The starting design is a nanobody that reaches into phosphopantetheine adenylyltransferase from Bacteroidales with its CDR3 loop, while CDR1, CDR2 and part of the framework rest against nearby helices.

Target: MTQVSTNKRTALFPGTFNPFTAGHADIARRGLAIFDELIIGVGINASKPKADAEAVLEPIRRLFAGEPRIRVEAYSGLTVDAARQFGATALLRGVRSAKDYDYERDMADINHQLSGIESVILFSKPELGAISSSVVRELQAYGVDTSAFLPK

Starting binder: QVQLQESGGGLVQAGSSLRLACAATGSDYPFDNFGWYRQAPGKQRGMVAIILPVGRSVYADSVKGRFTISRDNAKNTVYLQMNSLKPEDTATYYCHAELNLGMGNEDLVENYWGQGTQVTVSS

Structure prediction before any mutation:
């Protein structure tokens, strides 16, 4: 039986991810029900030290070391240019609220105008919707255990 | 324009209770997180409690079991019930509210602070 060759569907999941949370991990894993491959793209300012970027990337790479369909890459500049560079044909984003939706709708329209690349939105699970990188960083600054907000 | 107004502070004896409230106005969206922070003279501001939109709460160790944070999303108001107050709880208490305007985009986090309310606990 000859296997039918199919086009690979690759999405870029872009963000600053400082840190990557349980909410982000849920979106990434569910993205693989839609896409054959996922690139977690960590957006960095080109003026920031490389060591700062690696501190964000390394935990994510470790988390997905056993998942060959997920790559973790840094990028700078426009997200749609990174999508092209990485061979992604869509952007994956998550929304937790109507506020997130308003932002993501606007960004999806801009990115489509710039590139023709479509955005796919997944809705956060209710129990994960409140988790944010800013809360995690705040709690860590005060020495509070944040393991419940980080991916397993 | 977002404004946070604290109330409920005062002078009480050790062992007493107080309830702080913070009303948030001027946002087109519900706030994601509320928090209470405190600062005693000569000290850095410290976290007391944070409450997430779905009611999950995190407390500083020094107040666990004595303080309870709660929120009323319909009123955009956060509360701090302070029981078994001790002299070391004496501080200016500040309300904090956060709008997180994009998942995974830390540059889109807005932070708002109240002016503070004084809590003084005498021995």
């Amino acid at each position: 039986m000859t296997q039918v060759s199919t086009n690979k569907r690759t999405a870029l999941f872009p963000g600053t991810f400082n840190p990557f949370t349980a909410g982000h991990a849920d979106i990434a894993r569910r993205g693989l029900a839609i896409f054959d491959e996922l690139i977690i793209g960590v957006g960095i300012n080109a003026s920031k030290p490389k060591a700062d970027a690696e501190a964000v990337l390394e935990p994510i790479r470790r988390l997905f070391a056993g998942e060959p369909r997920i790559r973790v890459e840094a990028y700078s500049g426009l997200t749609v240019d990174a999508a092209r560079q990485f061979g992604a044909t869509a952007l994956l984003r998550g929304v937790r609220s109507a506020k997130d939706y308003d932002y993501e709708r606007d960004m999806a329209d801009i990115n489509h105008q710039l590139s023709g690349i479509e955005s796919v939105i997944l809705f956060s699970k209710p129990e994960l919707g409140a988790i944010s990188s800013s809360v995690v960083r705040e709690l860590q600054a005060y020495g509070v255990d944040t393991s419940a907000f980080l991916p397993k | 324009q977002v404004q946070l107004q604290e109330s409920g502070g005062g002078l009480v004896q050790a062992g007493s209770s107080l309830r702080l409230a913070c009303a948030a106005t001027g946002s087109d969206y519900p706030f994601d997180n509320f928090g209470w922070y405190r600062q005693a003279p000569g000290k850095q501001r410290g976290m007391v409690a944070i409450i997430l939109p779905v009611g999950r709460s995190v407390y500083a160790d020094s107040v666990k079991g004595r303080f309870t944070i709660s929120r009323d999303n319909a009123k955009n108001t956060v509360y701090l019930q302070m029981n078994s107050l001790k002299p070391e709880d004496t501080a200016t208490y500040y309300c904090h509210a956060e709008l997180n305007l994009g998942m995974g985009n830390e540059d889109l986090v807005e932070n708002y602070w109240g002016q503070g309310t004084q809590v003084t606990v005498s021995s």

Numbering runs sequentially along each chain, not by an antibody scheme, and residues are the binder's unless marked as the target's. All structures and outcomes here are computed, not measured.

Problem: Val58 in CDR2 rests on target Leu139 and Phe149. After Val58Phe, does the binder hold the target more or less avidly?

Solution: Far more avidly, by prediction. Phe58 keeps both contacts and adds target Val144, so the ring probably fills this hydrophobic patch better. This candidate becomes the template, the design on which further swaps are made.

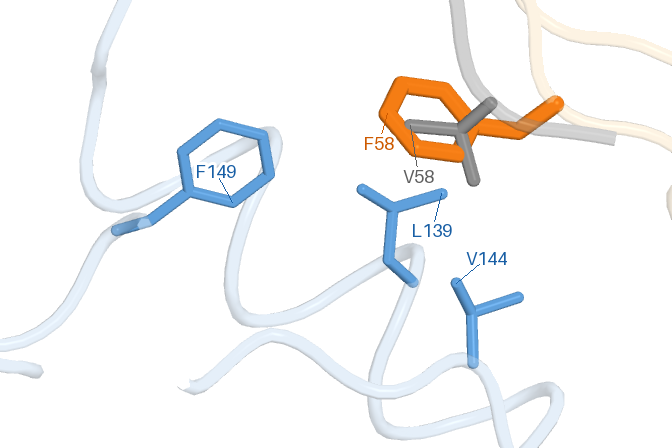
Val58Phe beside target Leu139, Val144 and Phe149, with the old side chain gray, the new orange and the target blue. Only one of the repeated predictions is pictured each time, with dashes for its possible hydrogen bonds; the text follows the consensus of the predictions, so the two can differ.

Problem: Asp32 in CDR1 forms a salt bridge with target Lys99. How does Asp32Gln affect affinity?

Solution: Predicted affinity decreases. Gln32 only grazes target Ser97, and an uncharged amide presumably cannot replace the lost charge pair.

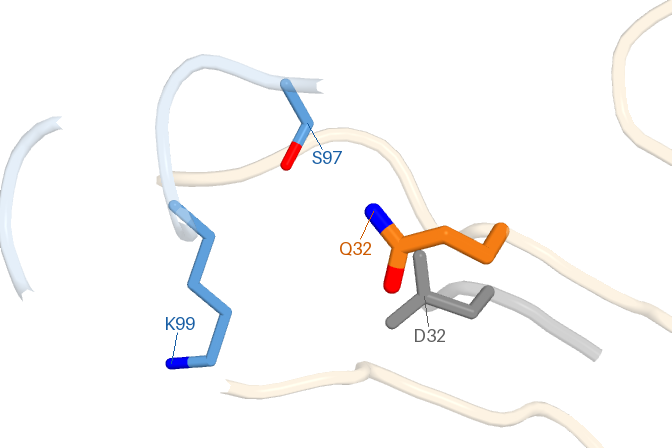
Asp32Gln near target Ser97 and Lys99.

Problem: In CDR3, Leu99 leans on target Lys99, while Asn100 hydrogen-bonds to target Lys99 and Ser134. Would Leu99Gly+Asn100His be a gain or a loss?

Solution: A large predicted loss. No reliable pose emerges, so contacts cannot explain it. Glycine may loosen the loop, or histidine may fit poorly.

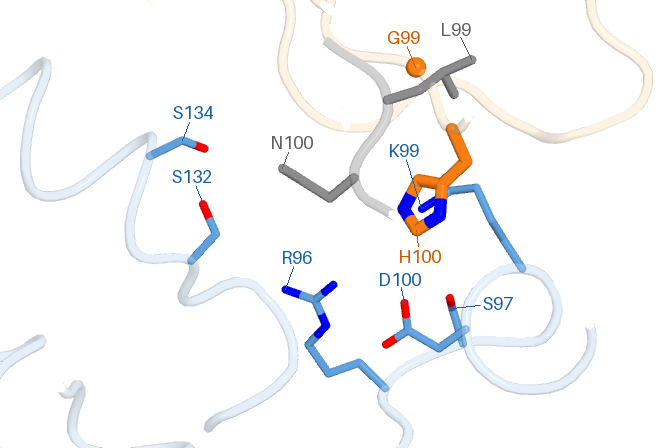
Leu99Gly+Asn100His laid onto the template's pose, near target Arg96, Lys99 and Ser134.

Problem: Leu99 touches target Lys99, and Leu108, also in CDR3, touches target Tyr103. Is Leu99Ala+Leu108Phe likely to harm binding?

Solution: Yes, harm is predicted. Ala99 hardly reaches the lysine, Phe108 finds no lasting partner, and Asp32 loses its salt bridge. Either swap could loosen the fit along this target helix.

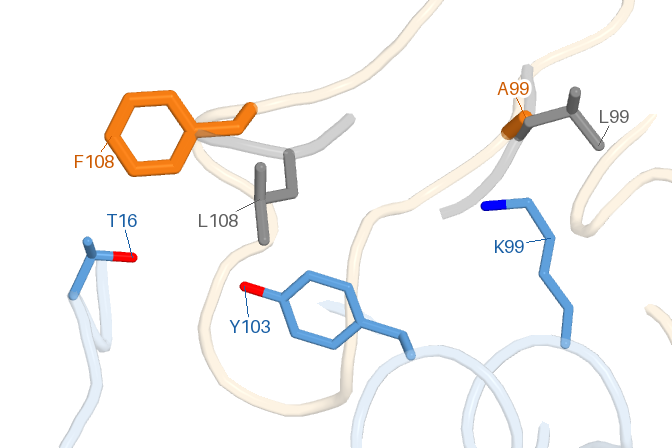
Leu99Ala+Leu108Phe with target Thr16, Lys99 and Tyr103.

Problem: Phe58 covers target Leu139, Val144 and Phe149. Should we worry about Phe58Met?

Solution: Yes, binding is predicted to worsen greatly. Met58 retains two partners but loses target Val144. A flexible chain seems a poor substitute for a broad, rigid ring.

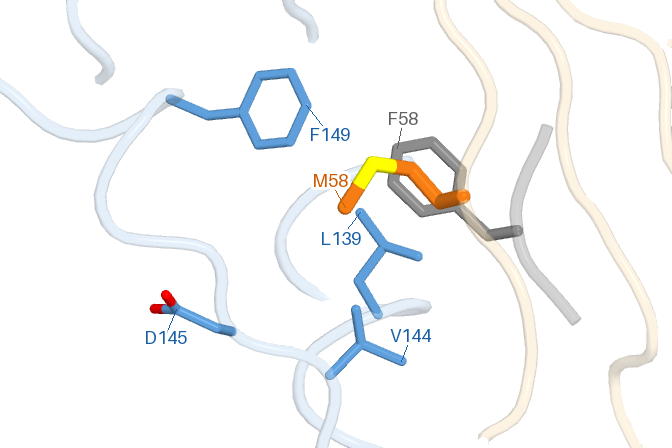
Phe58Met beside target Leu139, Val144 and Phe149.

Problem: Leu99 lies against target Lys99. After Leu99Glu, is binding more or less avid?

Solution: Apparently neither; predicted binding is about the same. Glu99 merely brushes the lysine and forms no salt bridge, suggesting that leucine's contact is dispensable and that nearby opposite charges need not pair. The template keeps Leu99.

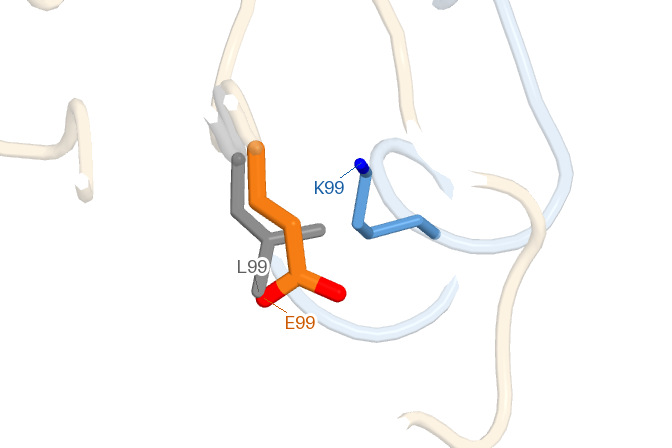
Leu99Glu next to target Lys99.

Problem: Tyr29 in CDR1 presses on target Lys99 and hydrogen-bonds to target Asp102. What does Tyr29Gln do to affinity?

Solution: Computed affinity falls sharply, and the candidate cannot be placed with confidence. Glutamine probably cannot match tyrosine's combination of a flat packing surface and a far-reaching hydroxyl.

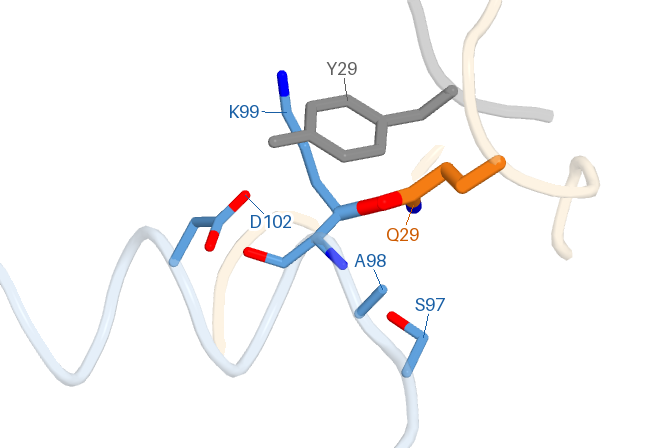
Tyr29Gln near target Lys99 and Asp102.

Problem: Asn100 bonds to target Lys99 and Ser134, and Met103 of CDR3 sits in a pocket of target Gly23, His24, Ile27, Gly94 and Arg96. Is Asn100Tyr+Met103Tyr a gain or a loss?

Solution: A heavy loss, as modelled. Tyr100 bonds to target Ser132 and the binder's Tyr103 adds target Ser124, but Asp32 and Leu101 let go of target Lys99. The extra bulk may win local contacts while displacing others.

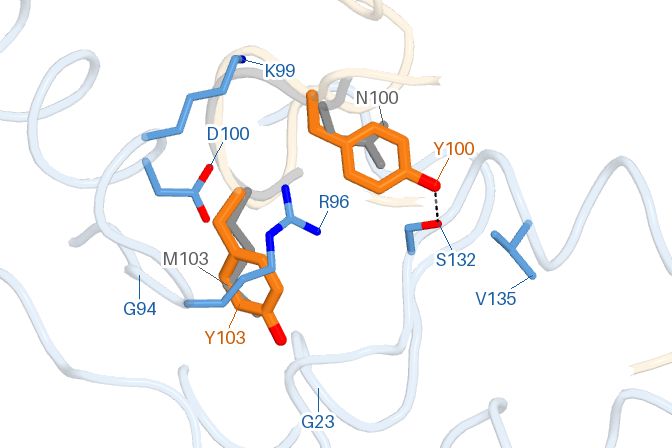
Asn100Tyr+Met103Tyr among target Gly23, Gly94, Arg96 and Ser132.

Problem: Leu99 meets target Lys99, while Glu106 in CDR3 contacts target Thr16 and forms salt bridges with target Lys48 and Arg137. Is Leu99Glu+Glu106Leu likely to be harmful?

Solution: Yes, severely so in the prediction, which yields no trustworthy pose. Since Leu99Glu alone is neutral, suspicion falls on Glu106Leu, which removes an acid from a positively charged site.

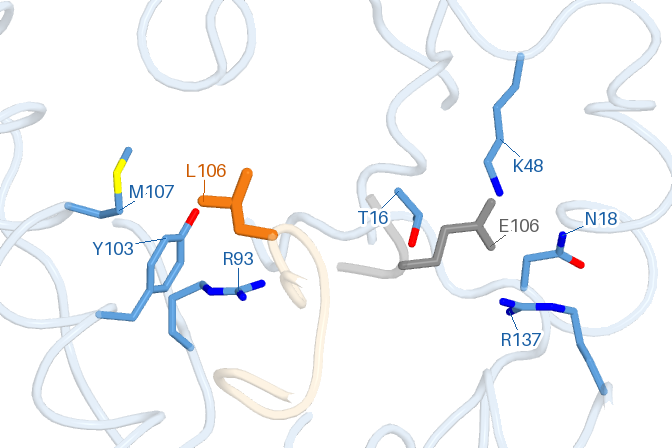
Glu106Leu laid onto the template's pose, near target Thr16, Lys48 and Arg137.

Problem: Gly104 in CDR3 bonds backbone to backbone with target Thr16, and Leu108 rests on target Tyr103. Is Gly104Met+Leu108Ala cause for concern?

Solution: Yes, binding is predicted to weaken. Met104 reaches target Phe13, Phe17 and their neighbours, but Met103 slips off target Ile27 and Ala108 makes no stable contact. Pocket crowding or the missing leucine could be responsible.

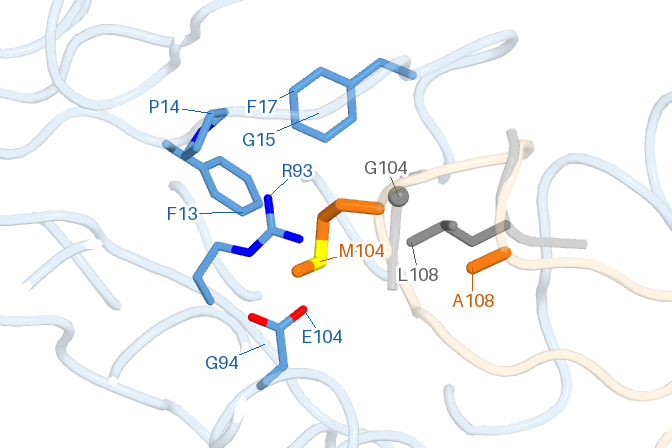
Gly104Met+Leu108Ala with target Phe13, Gly15, Phe17 and Arg93.

Problem: Arg56 in CDR2 skims target Phe149, and Glu106 pairs with target Lys48 and Arg137. After Arg56Asn+Glu106Asp, is binding more or less avid?

Solution: Neither, it seems; computed binding is essentially unchanged. Asn56 has no regular partner, while Asp106 gives up target Lys48, keeps target Arg137 and adds a hydrogen bond to target Thr16. The shorter acid appears sufficient, but the template stays as it is.

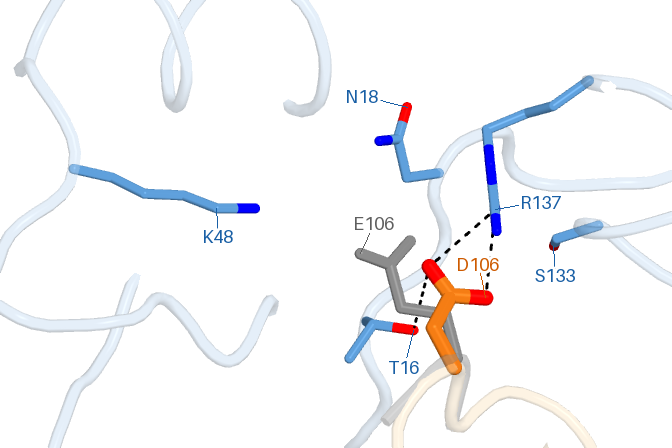
Glu106Asp near target Thr16, Lys48 and Arg137.

Problem: Gly102 in CDR3 makes a backbone hydrogen bond to target Asp100, and Glu106 engages target Thr16, Lys48 and Arg137. How does Gly102Ser+Glu106Asp affect affinity?

Solution: Predicted affinity increases. Ser102 keeps the backbone bond, touches target Tyr103 and hydrogen-bonds to target Arg93 and Glu104, while Asp106 holds target Thr16 and Arg137. The new hydroxyl plausibly suits these polar neighbours, though neither swap is tested alone. Both enter the template.

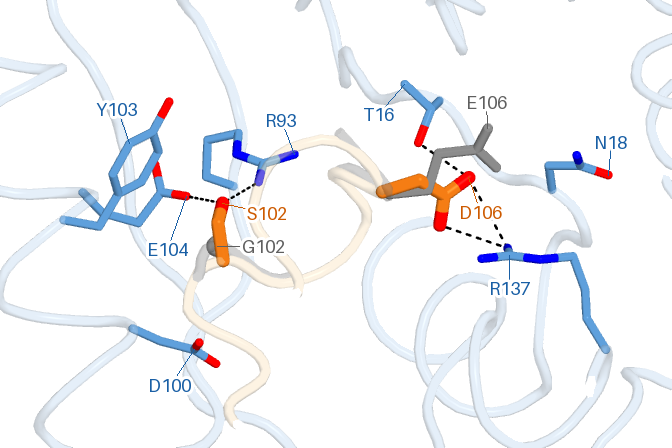
Gly102Ser+Glu106Asp among target Thr16, Arg93, Glu104 and Arg137.

Problem: In this template, Phe58 lies on target Leu139 and Phe149, and Asn100 bonds to target Arg96. Would Phe58Pro+Asn100Gly be a gain or a loss?

Solution: A large computed loss. Pro58 retains only target Leu139, and Gly100 scarcely meets target Lys99 and Asp100. Both swaps remove contacts and alter backbone flexibility, so either may be to blame.

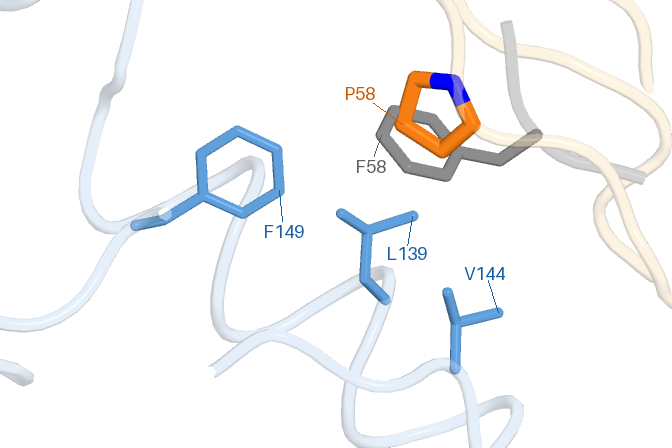
Phe58Pro beside target Leu139, Val144 and Phe149.

Problem: Pro30 in CDR1 grazes target Lys99, and Asn100 bonds to target Arg96. Is Pro30Glu+Asn100Tyr likely to hurt binding?

Solution: Yes, it is predicted to hurt badly. Glu30 finds no steady partner, and although Tyr100 contacts target Arg96, Ala130 and Ser132, the Asp32 salt bridge disappears. That happens in both Tyr100 candidates, hinting that the ring shifts the binder, though losing proline could also unsettle CDR1.

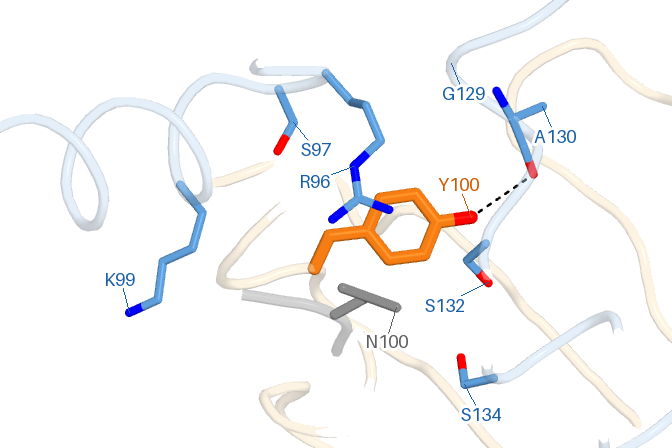
Asn100Tyr near target Arg96, Ala130 and Ser132.

Problem: Phe58 covers target Leu139 and Phe149, and Leu101 in CDR3 leans on target Lys99. Should Phe58Leu+Leu101Ala worry us?

Solution: Yes, much weaker binding is expected. Leu58 keeps both partners, but Ala101 just brushes target Asp100, and Asp32 loses its salt bridge. The cost may come from removing the ring, uncovering the lysine, or both.

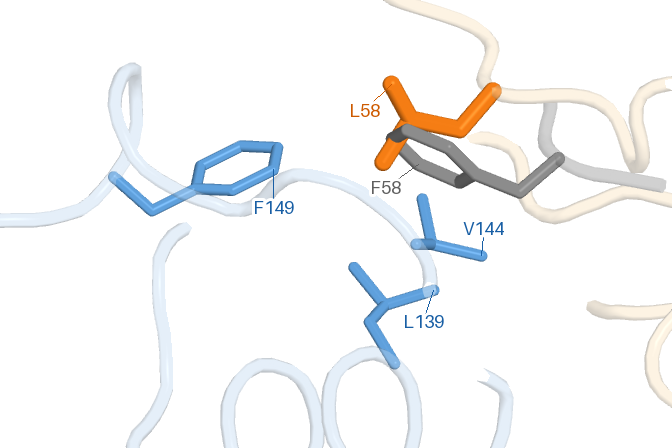
Phe58Leu beside target Leu139, Val144 and Phe149.

Problem: Asp106 hydrogen-bonds to target Thr16 and pairs with target Arg137. After Asp106Leu, does the binder hold more or less avidly?

Solution: Far less avidly, by prediction, with no dependable pose. Leucine is similar in shape but offers neither charge nor side-chain hydrogen bonds, which points to the carboxylate as what matters.

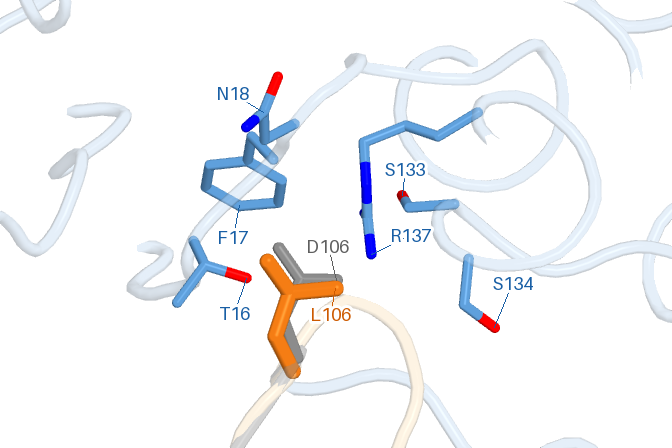
Asp106Leu near target Thr16, Asn18 and Arg137.

Problem: Leu101 touches target Lys99, and Gly104 bonds to the backbone of target Thr16. What does Leu101Tyr+Gly104Ala do to affinity?

Solution: Modelled affinity increases. Tyr101 stays on the lysine, and Ala104 keeps the backbone bond while gaining target Phe17. A methyl may fill a small gap, and a ring may cover the lysine better, but their shares cannot be separated. Both swaps join the template.

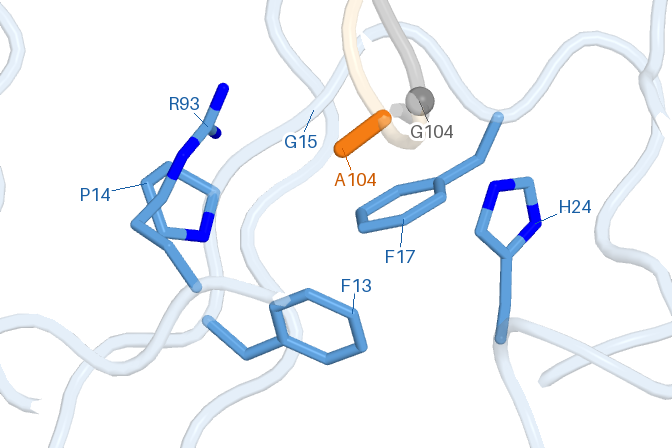
Gly104Ala among target Phe13, Phe17 and His24.

Problem: Phe58 rests on target Leu139 and Phe149, while Asp106 now engages target Thr16, Asn18, Ser133 and Arg137. Would Phe58Thr+Asp106Phe be a gain or a loss?

Solution: A large predicted loss, leaving no credible pose to inspect. A small polar residue on a hydrophobic patch and a ring in a charged site are both plausible causes.

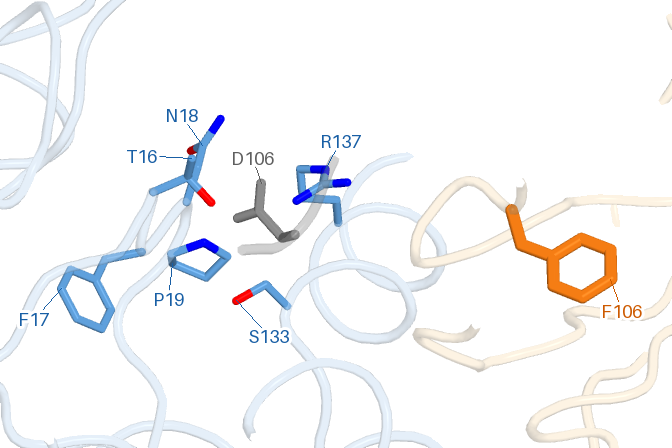
Asp106Phe laid onto the template's pose, near target Thr16, Asn18 and Arg137.

The best design overall carries Val58Phe+Leu101Tyr+Gly102Ser+Gly104Ala+Glu106Asp. Its interface is confidently modelled, and it is predicted to bind far better than the start.

Final binder: QVQLQESGGGLVQAGSSLRLACAATGSDYPFDNFGWYRQAPGKQRGMVAIILPVGRSFYADSVKGRFTISRDNAKNTVYLQMNSLKPEDTATYYCHAELNYSMANDDLVENYWGQGTQVTVSS

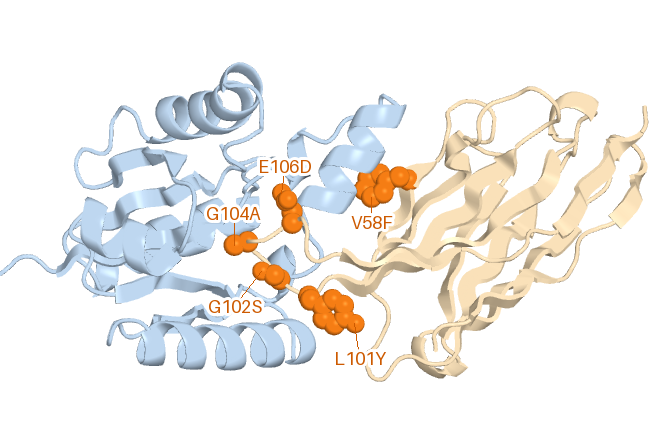
The final complex, with the target pale blue, the binder pale orange and the side chains that differ from the start as orange spheres.

Against this target, the predictions favor an aromatic ring at binder position 58, over target Leu139 and Phe149, and an acid at 106, facing target Thr16 and Arg137. Around target Lys99 they favor Tyr29 and Asp32. On the less certain evidence of paired swaps, they also favor a large side chain at 101, serine at 102 and alanine at 104, with Asn100, Met103 and Leu108 left in place. What they disfavor is removing the rings at 29 and 58, neutralizing the acids at 32 and 106, and adding bulk to CDR3 that buys new contacts at the expense of established ones.